The target was the divalent-cation tolerance protein CutA from Planctomycetota.

Target sequence: MIRLFMVSHPVENADKLARSLVSKSLAACVHILPKGTSVYSWNGNLCEEEEVLLLVKTAAEPNLLTSEILEAHPHDCPEIIGLDISTGHQDYLDWILKSTKGTP

Starting nanobody, numbered sequentially along the chain: QVQLQESGGGLVQPGGSLRLSCTASESISSLDIVGWYRQISGKERELVARILTRSGATDYSDSVKGRFTITRDNTKNTVYLQMNSLKRGDTAVYYCNANSLKNREDLDIWGQGTQVTVSS

Predicted structure:
Amino acid sequence: MIRLFMVSHPVENADKLARSLVSKSLAACVHILPKGTSVYSWNGNLCEEEEVLLLVKTAAEPNLLTSEILEAHPHDCPEIIGLDISTGHQDYLDWILKSTKGTP
Amino acid sequence: QVQLQESGGGLVQPGGSLRLSCTASESISSLDIVGWYRQISGKERELVARILTRSGATDYSDSVKGRFTITRDNTKNTVYLQMNSLKRGDTAVYYCNANSLKNREDLDIWGQGTQVTVSS
Repeated sequence: MIRLFMVSHPVENADKLARSLVSKSLAACVHILPKGTSVYSWNGNLCEEEEVLLLVKTAAEPNLLTSEILEAHPHDCPEIIGLDISTGHQDYLDWILKSTKGTP
Repeated sequence: QVQLQESGGGLVQPGGSLRLSCTASESISSLDIVGWYRQISGKERELVARILTRSGATDYSDSVKGRFTITRDNTKNTVYLQMNSLKRGDTAVYYCNANSLKNREDLDIWGQGTQVTVSS
């Protein structure tokens, strides 16, 4: 199954996480979006945080990917959301599969 | 420098079992991910199974799911591949690989390989 994972990360060291996932063949590609603001409620307080969103394209086993991200992520409960990719350019989808479940 | 030593390869009949071992020259918990890859003659090297050394989370290629099991023993700095219900198509050179990203330098370490031959 090929998936897109959305991972929120502080601006600091987001590139380190992205490089780590690609170098370990846990992601075919990680696109780091420009920094933005997350707005949420935590413990009754309205919070606003500057962070980036990482778009992780992968066929790696979700538990494997999530475990690696959790070990590297500075937050206790980071945003990690997976979406199944139902359609796309087949050559690109095949490249994701080869990059993450084929030869590194 | 970390070194990996594979063992346990050999000749086996279809339906048989083998257990491959990959022993690291230092603690495997200091490596991020250890895995087994294989090269079937005439093909590119492909993933067989991999394990995160600290959490124990695993991943398998579809062709070996349910037949192969990857495990780790941190006290022996060893990762095992238990291969059951072997088929002729599993004939390959099996390589251990360890990967870690540390201080901007990728550690991508390969063993020498061990031959597995499934034949009558």

All structures and outcomes came from comparing computed predictions, not from measurements.

The first mutant changed binder Ile33 to Val and scored far below the parent sequence, the best design to that point. In CDR1, Ile33 had only grazed target Lys24 and Leu26, yet the mutant could not be placed reliably on CutA. Such faint contacts did not explain the cost of one methyl group.

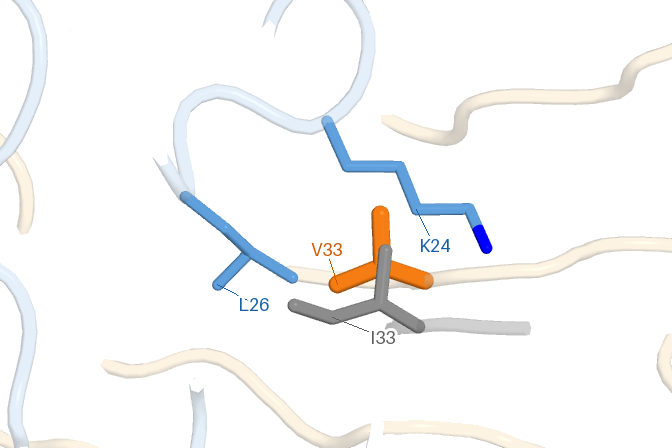
Ile33 to Val, with the old side chain gray, the new one orange, and target Lys24 and Leu26 blue. Each close-up shows one of several predicted models, with close polar atoms joined by dashes; the text follows the consensus of the predictions, so the two can differ.

Combining Ile33 to Tyr with the CDR2 changes Leu52 to Ile and Asp59 to Ile was predicted to weaken binding greatly. Leu52 had rested against target Leu64, Ser67 and Glu68, while Asp59 had formed a salt bridge with target Lys101, which isoleucine cannot do. No dependable complex emerged, and no single change could be blamed.

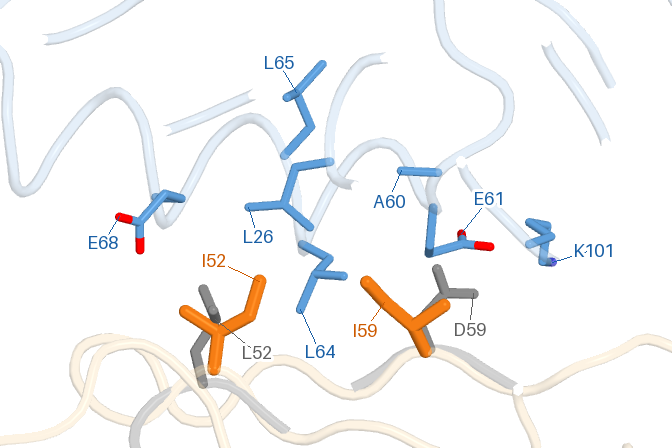
Asp59 to Ile and Leu52 to Ile, overlaid on the parent pose near target Glu61, Leu64, Glu68 and Lys101.

Arg50 to Ala, in CDR2, was predicted to be strongly deleterious. The arginine had hydrogen-bonded to the target backbone at Ser25 and Thr100 and lain against Leu64. Alanine has neither the reach nor the side-chain donors to link these segments, which probably explained the lack of a convincing binding mode.

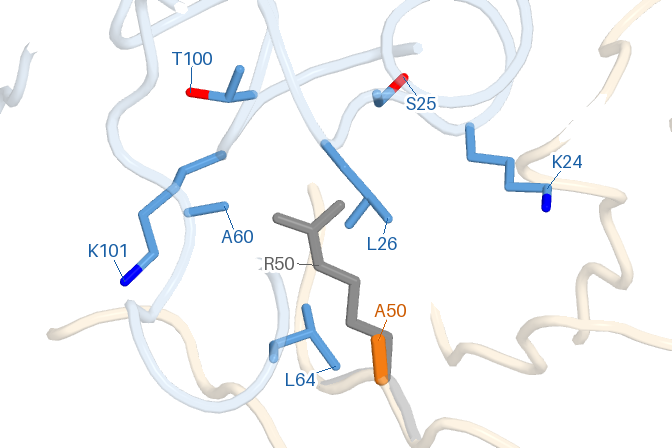
Arg50 to Ala, overlaid on the parent pose near target Ser25, Leu64 and Thr100.

With Asp32 to Tyr, in CDR1, predicted affinity was far lower. Asp32 had made a salt bridge with target Lys24, despite the like charge of target Glu68 nearby. The mutant's placement was uncertain, suggesting that a bulky neutral ring could not replace the charge pair.

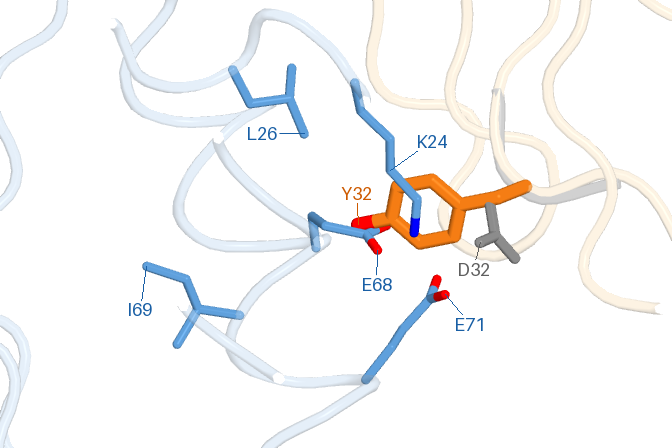
Asp32 to Tyr, overlaid on the parent pose near target Lys24 and Glu68.

The Leu52 to Phe mutant was expected to be a much weaker binder. Leucine's contacts with the target helix bearing Leu64, Ser67 and Glu68 gave way to no well-defined interface. There may have been too little room for a rigid aromatic ring.

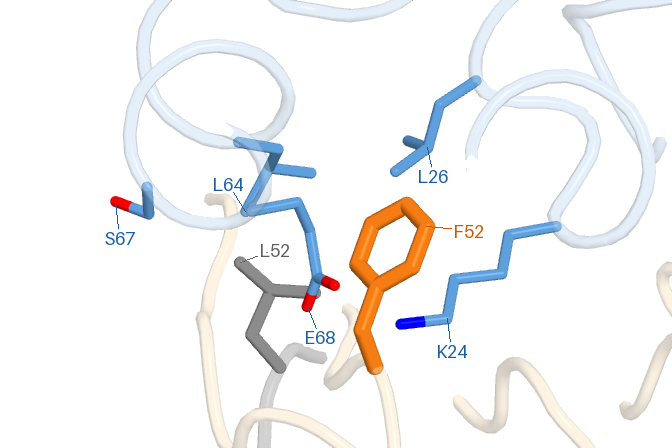
Leu52 to Phe beside target Leu64, Ser67 and Glu68.

Arg50 to Lys scored far below the parent sequence. The positive charge remained, but no reliable complex did. Bonding to the target backbone at both Ser25 and Thr100 probably depended on arginine's broad guanidinium group, which lysine's single amine cannot mimic.

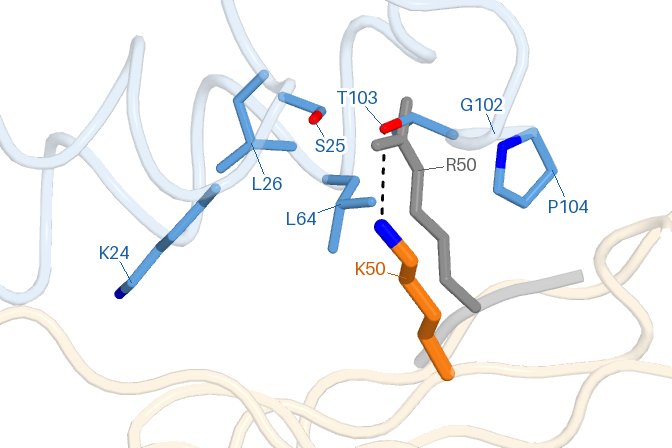
Arg50 to Lys beside target Ser25, Leu26 and Leu64.

Changing Ile33 to Phe was predicted to weaken binding sharply. Isoleucine's slight contact with target Lys24 and Leu26 might have suggested space to fill, but the mutant had no credible docking. Since valine had also fared badly, this position seemed sensitive to shape as well as hydrophobicity.

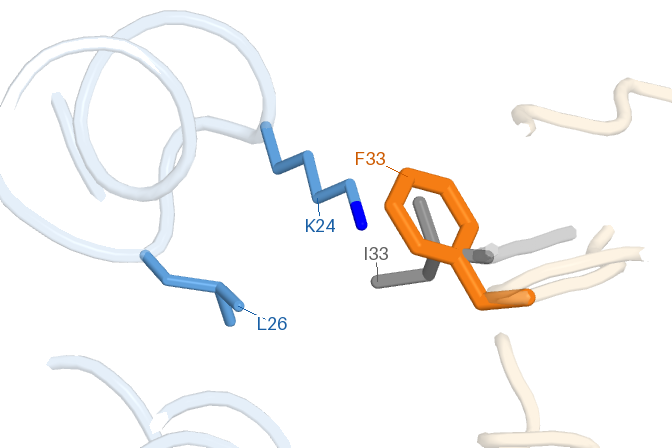
Ile33 to Phe beside target Lys24 and Leu26.

A mutant carrying Thr58 to Asn in CDR2, with Asn99 to Tyr and Leu101 to Ser in CDR3, had much lower predicted affinity. Thr58 had been peripheral, but Asn99 had hydrogen-bonded to the backbone of target Ser23, and Leu101 had covered target Arg19 and Ser20. Disturbed CDR3 contacts were a plausible cause, although the mutant's interface was unresolved and the changes were not separated.

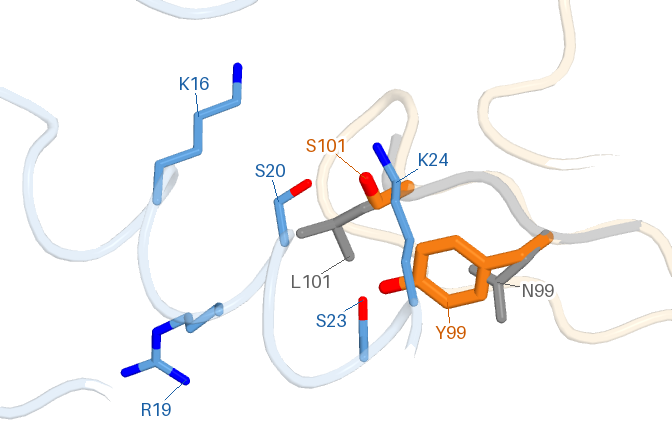
Asn99 to Tyr and Leu101 to Ser, overlaid on the parent pose near target Arg19, Ser20, Ser23 and Lys24.

Together, Asp32 to Thr, Ile33 to Asp and Asp59 to Leu were predicted to be highly deleterious. They removed the acidic partners of target Lys24 and Lys101 and put a charge near the target's hydrophobic Leu26. Any of these could have accounted for the absence of a trustworthy complex.

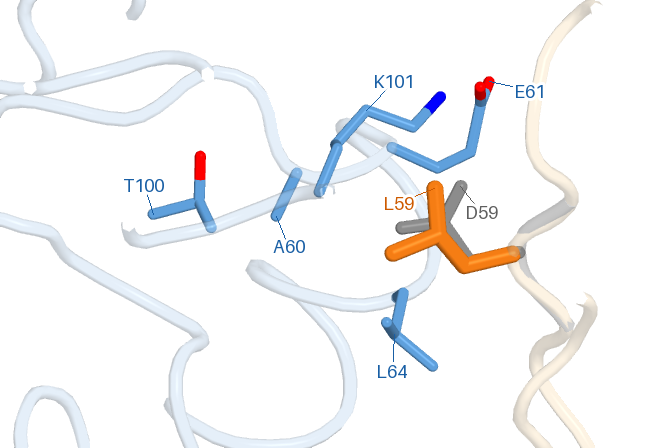
Asp59 to Leu, overlaid on the parent pose near target Glu61, Leu64 and Lys101.

Arg104 to Asp, in CDR3, was predicted to strengthen binding greatly, and this mutant became the parent sequence. Neither side chain held a steady target contact, although framework Leu47 gained a backbone-to-backbone hydrogen bond with target Gly102. Direct contacts therefore did not explain the gain. The charge reversal may have suited the positively charged target helix bearing Lys16 and Arg19.

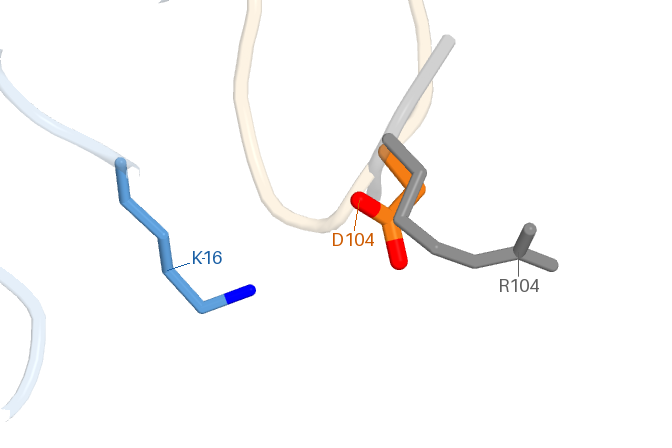
Arg104 to Asp, shown with target Lys16.

The CDR2 changes Ser55 to Thr, Thr58 to Ala and Asp59 to Arg together scored far below the new parent sequence. Ser55 and Thr58 had only brushed the target, whereas Asp59 had bonded to the backbone of target Glu61 and paired with target Lys101. Arginine might have repelled that lysine, but the mutant gave no reliable structure and this change was not isolated.

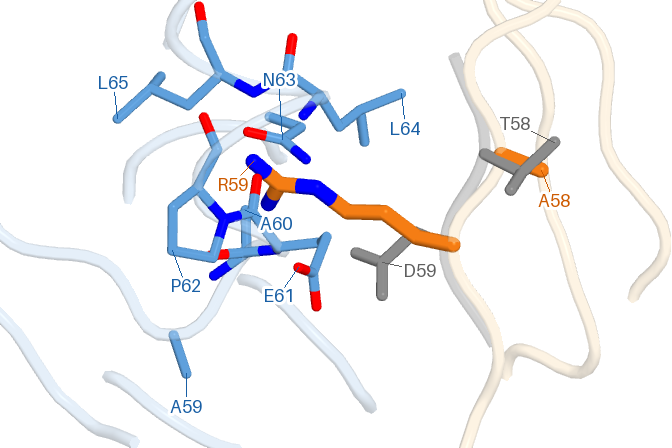
Asp59 to Arg and Thr58 to Ala, overlaid on the parent pose near target Glu61, Asn63 and Leu64.

Binder Leu101 to Tyr was predicted to be beneficial and was carried forward. Tyrosine kept leucine's contacts with target Arg19 and Ser20 and extended them to Ser23 and Lys24. Covering another turn of the helix apparently outweighed the loss of the hydrogen bond from binder Asn99 to target Ser23.

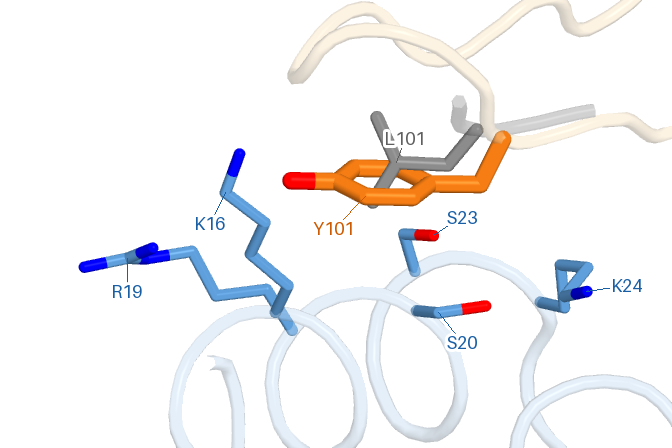
Leu101 to Tyr beside target Arg19, Ser20, Ser23 and Lys24.

With Arg50 to Gln, the nanobody was expected to be a far weaker binder. Glutamine can donate hydrogen bonds, but it is shorter and uncharged, and probably could not span the target backbone at Ser25 and Thr100. As with alanine and lysine, no clear binding mode remained.

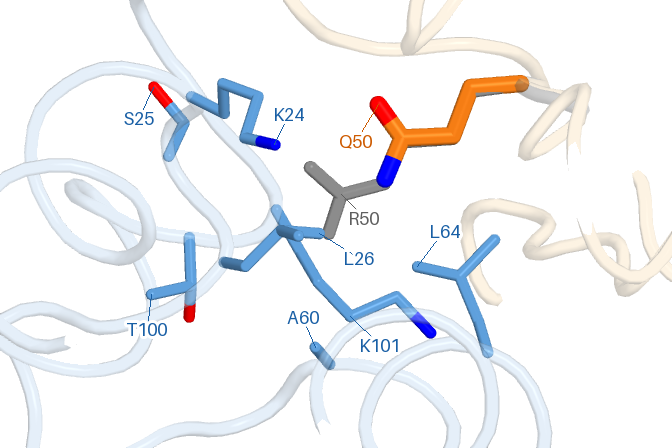
Arg50 to Gln, overlaid on the parent pose near target Ser25, Leu64 and Thr100.

Leu52 to Gly, joined by Asn103 to Asp and Asp106 to Pro in CDR3, gave higher predicted affinity, and all three entered the parent sequence. Glycine gave up most of leucine's packing, only skimming target Leu64 and Glu68. Before and after, binder residue 103 had no steady contact and residue 106 scarcely reached target Ser23.

Elsewhere, binder Ile33 gained packing against target Glu68, and framework Arg45 and Leu47 gained backbone-to-backbone hydrogen bonds with target Thr103 and Lys101, respectively. Binder Tyr101 lost its packing against target Ser23. Less bulk at position 52 may have let the nanobody settle differently, though the added charge or a loop stiffened by proline could also have contributed.

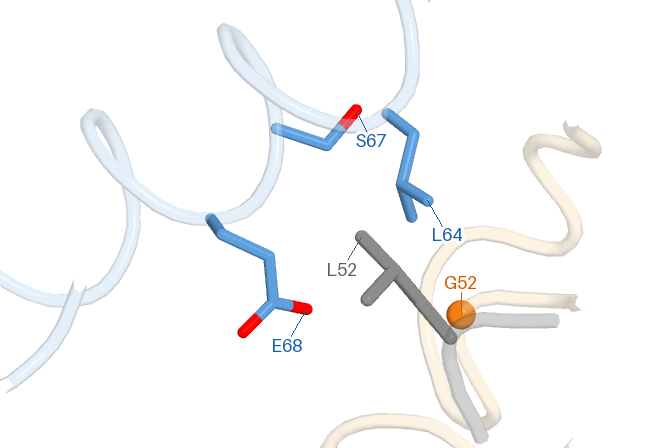
Leu52 to Gly beside target Leu64, Ser67 and Glu68.

Asp104 to Tyr was predicted to be neutral, so the parent sequence was retained. By this stage, Asp104 lay against target Lys16 and formed a salt bridge with it. Tyrosine instead hydrogen-bonded to target Asp15 and packed along Asp15, Lys16 and Arg19. Binder Asp103 took over the salt bridge, and Tyr101 regained contact with target Ser23. The exchange seemed to balance out, so extra contacts did not guarantee a better prediction.

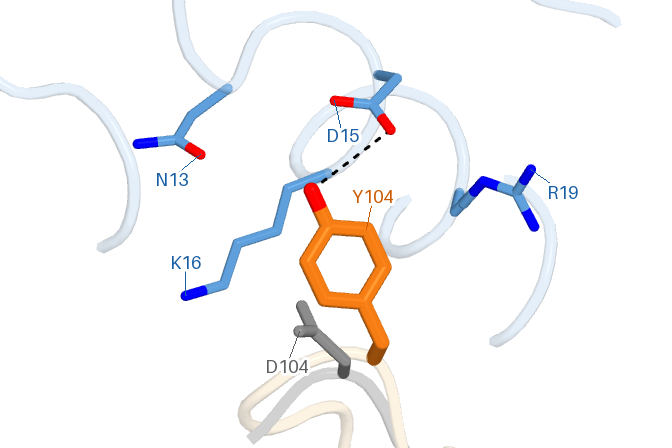
Asp104 to Tyr beside target Asp15, Lys16 and Arg19.

Ile33 to Val, Arg50 to Leu and Ile51 to Leu were jointly predicted to weaken binding severely. In the parent sequence, Ile33 had nestled against target Leu26 and Glu68, while Ile51, in CDR2, had hardly met target Leu64. Leucine at position 50 could not supply arginine's hydrogen bonds to the target backbone. The lack of a credible complex was consistent with the earlier single changes at positions 33 and 50.

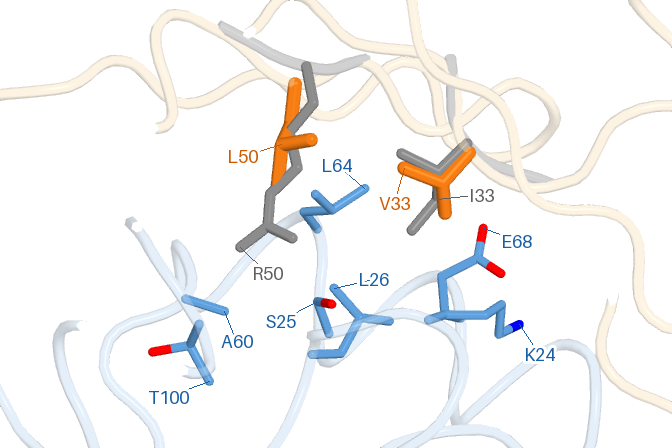
Arg50 to Leu and Ile33 to Val, overlaid on the parent pose near target Ser25, Leu26, Glu68 and Thr100.

The best design overall carried Leu52 to Gly, Leu101 to Tyr, Asn103 to Asp, Arg104 to Asp and Asp106 to Pro. It scored far above the starting nanobody, and its interface was predicted with confidence.

Final sequence: QVQLQESGGGLVQPGGSLRLSCTASESISSLDIVGWYRQISGKERELVARIGTRSGATDYSDSVKGRFTITRDNTKNTVYLQMNSLKRGDTAVYYCNANSYKDDEPLDIWGQGTQVTVSS

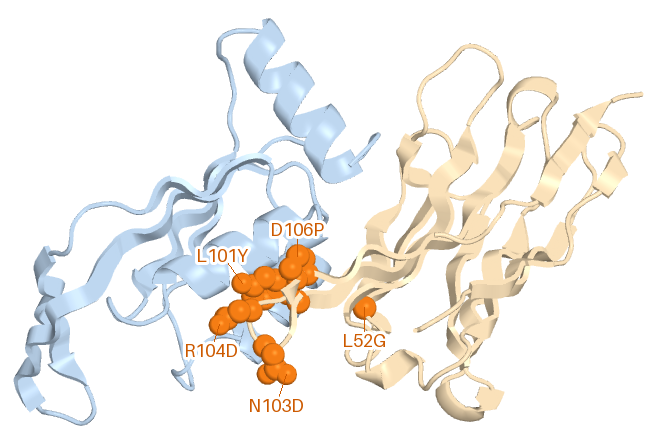
The final complex, with CutA pale blue, the nanobody pale orange and the side chains that differ from the start as orange spheres.

Against CutA, the predictions favored a binder with arginine at position 50 to link the target backbone at Ser25 and Thr100, and isoleucine at 33 beside target Leu26 and Glu68. The favored interface also matched charges, pairing binder Asp32, Glu44, Asp59 and Asp104 with target Lys24, Lys98, Lys101 and Lys16, respectively, and binder Arg54 with target Glu71, though positions 44 and 54 were never varied. Framework backbone bonds held the target's C-terminal stretch. In CDR3, the predictions preferred tyrosine at 101 and aspartate over arginine at 104, where tyrosine did equally well with Asp103 alongside. Glycine was accommodated at 52 as part of a combined change. The things to avoid were replacing Arg50, shrinking or enlarging Ile33, placing an aromatic ring at 32 or 52 and, on the evidence of combined changes only, giving up Asp59.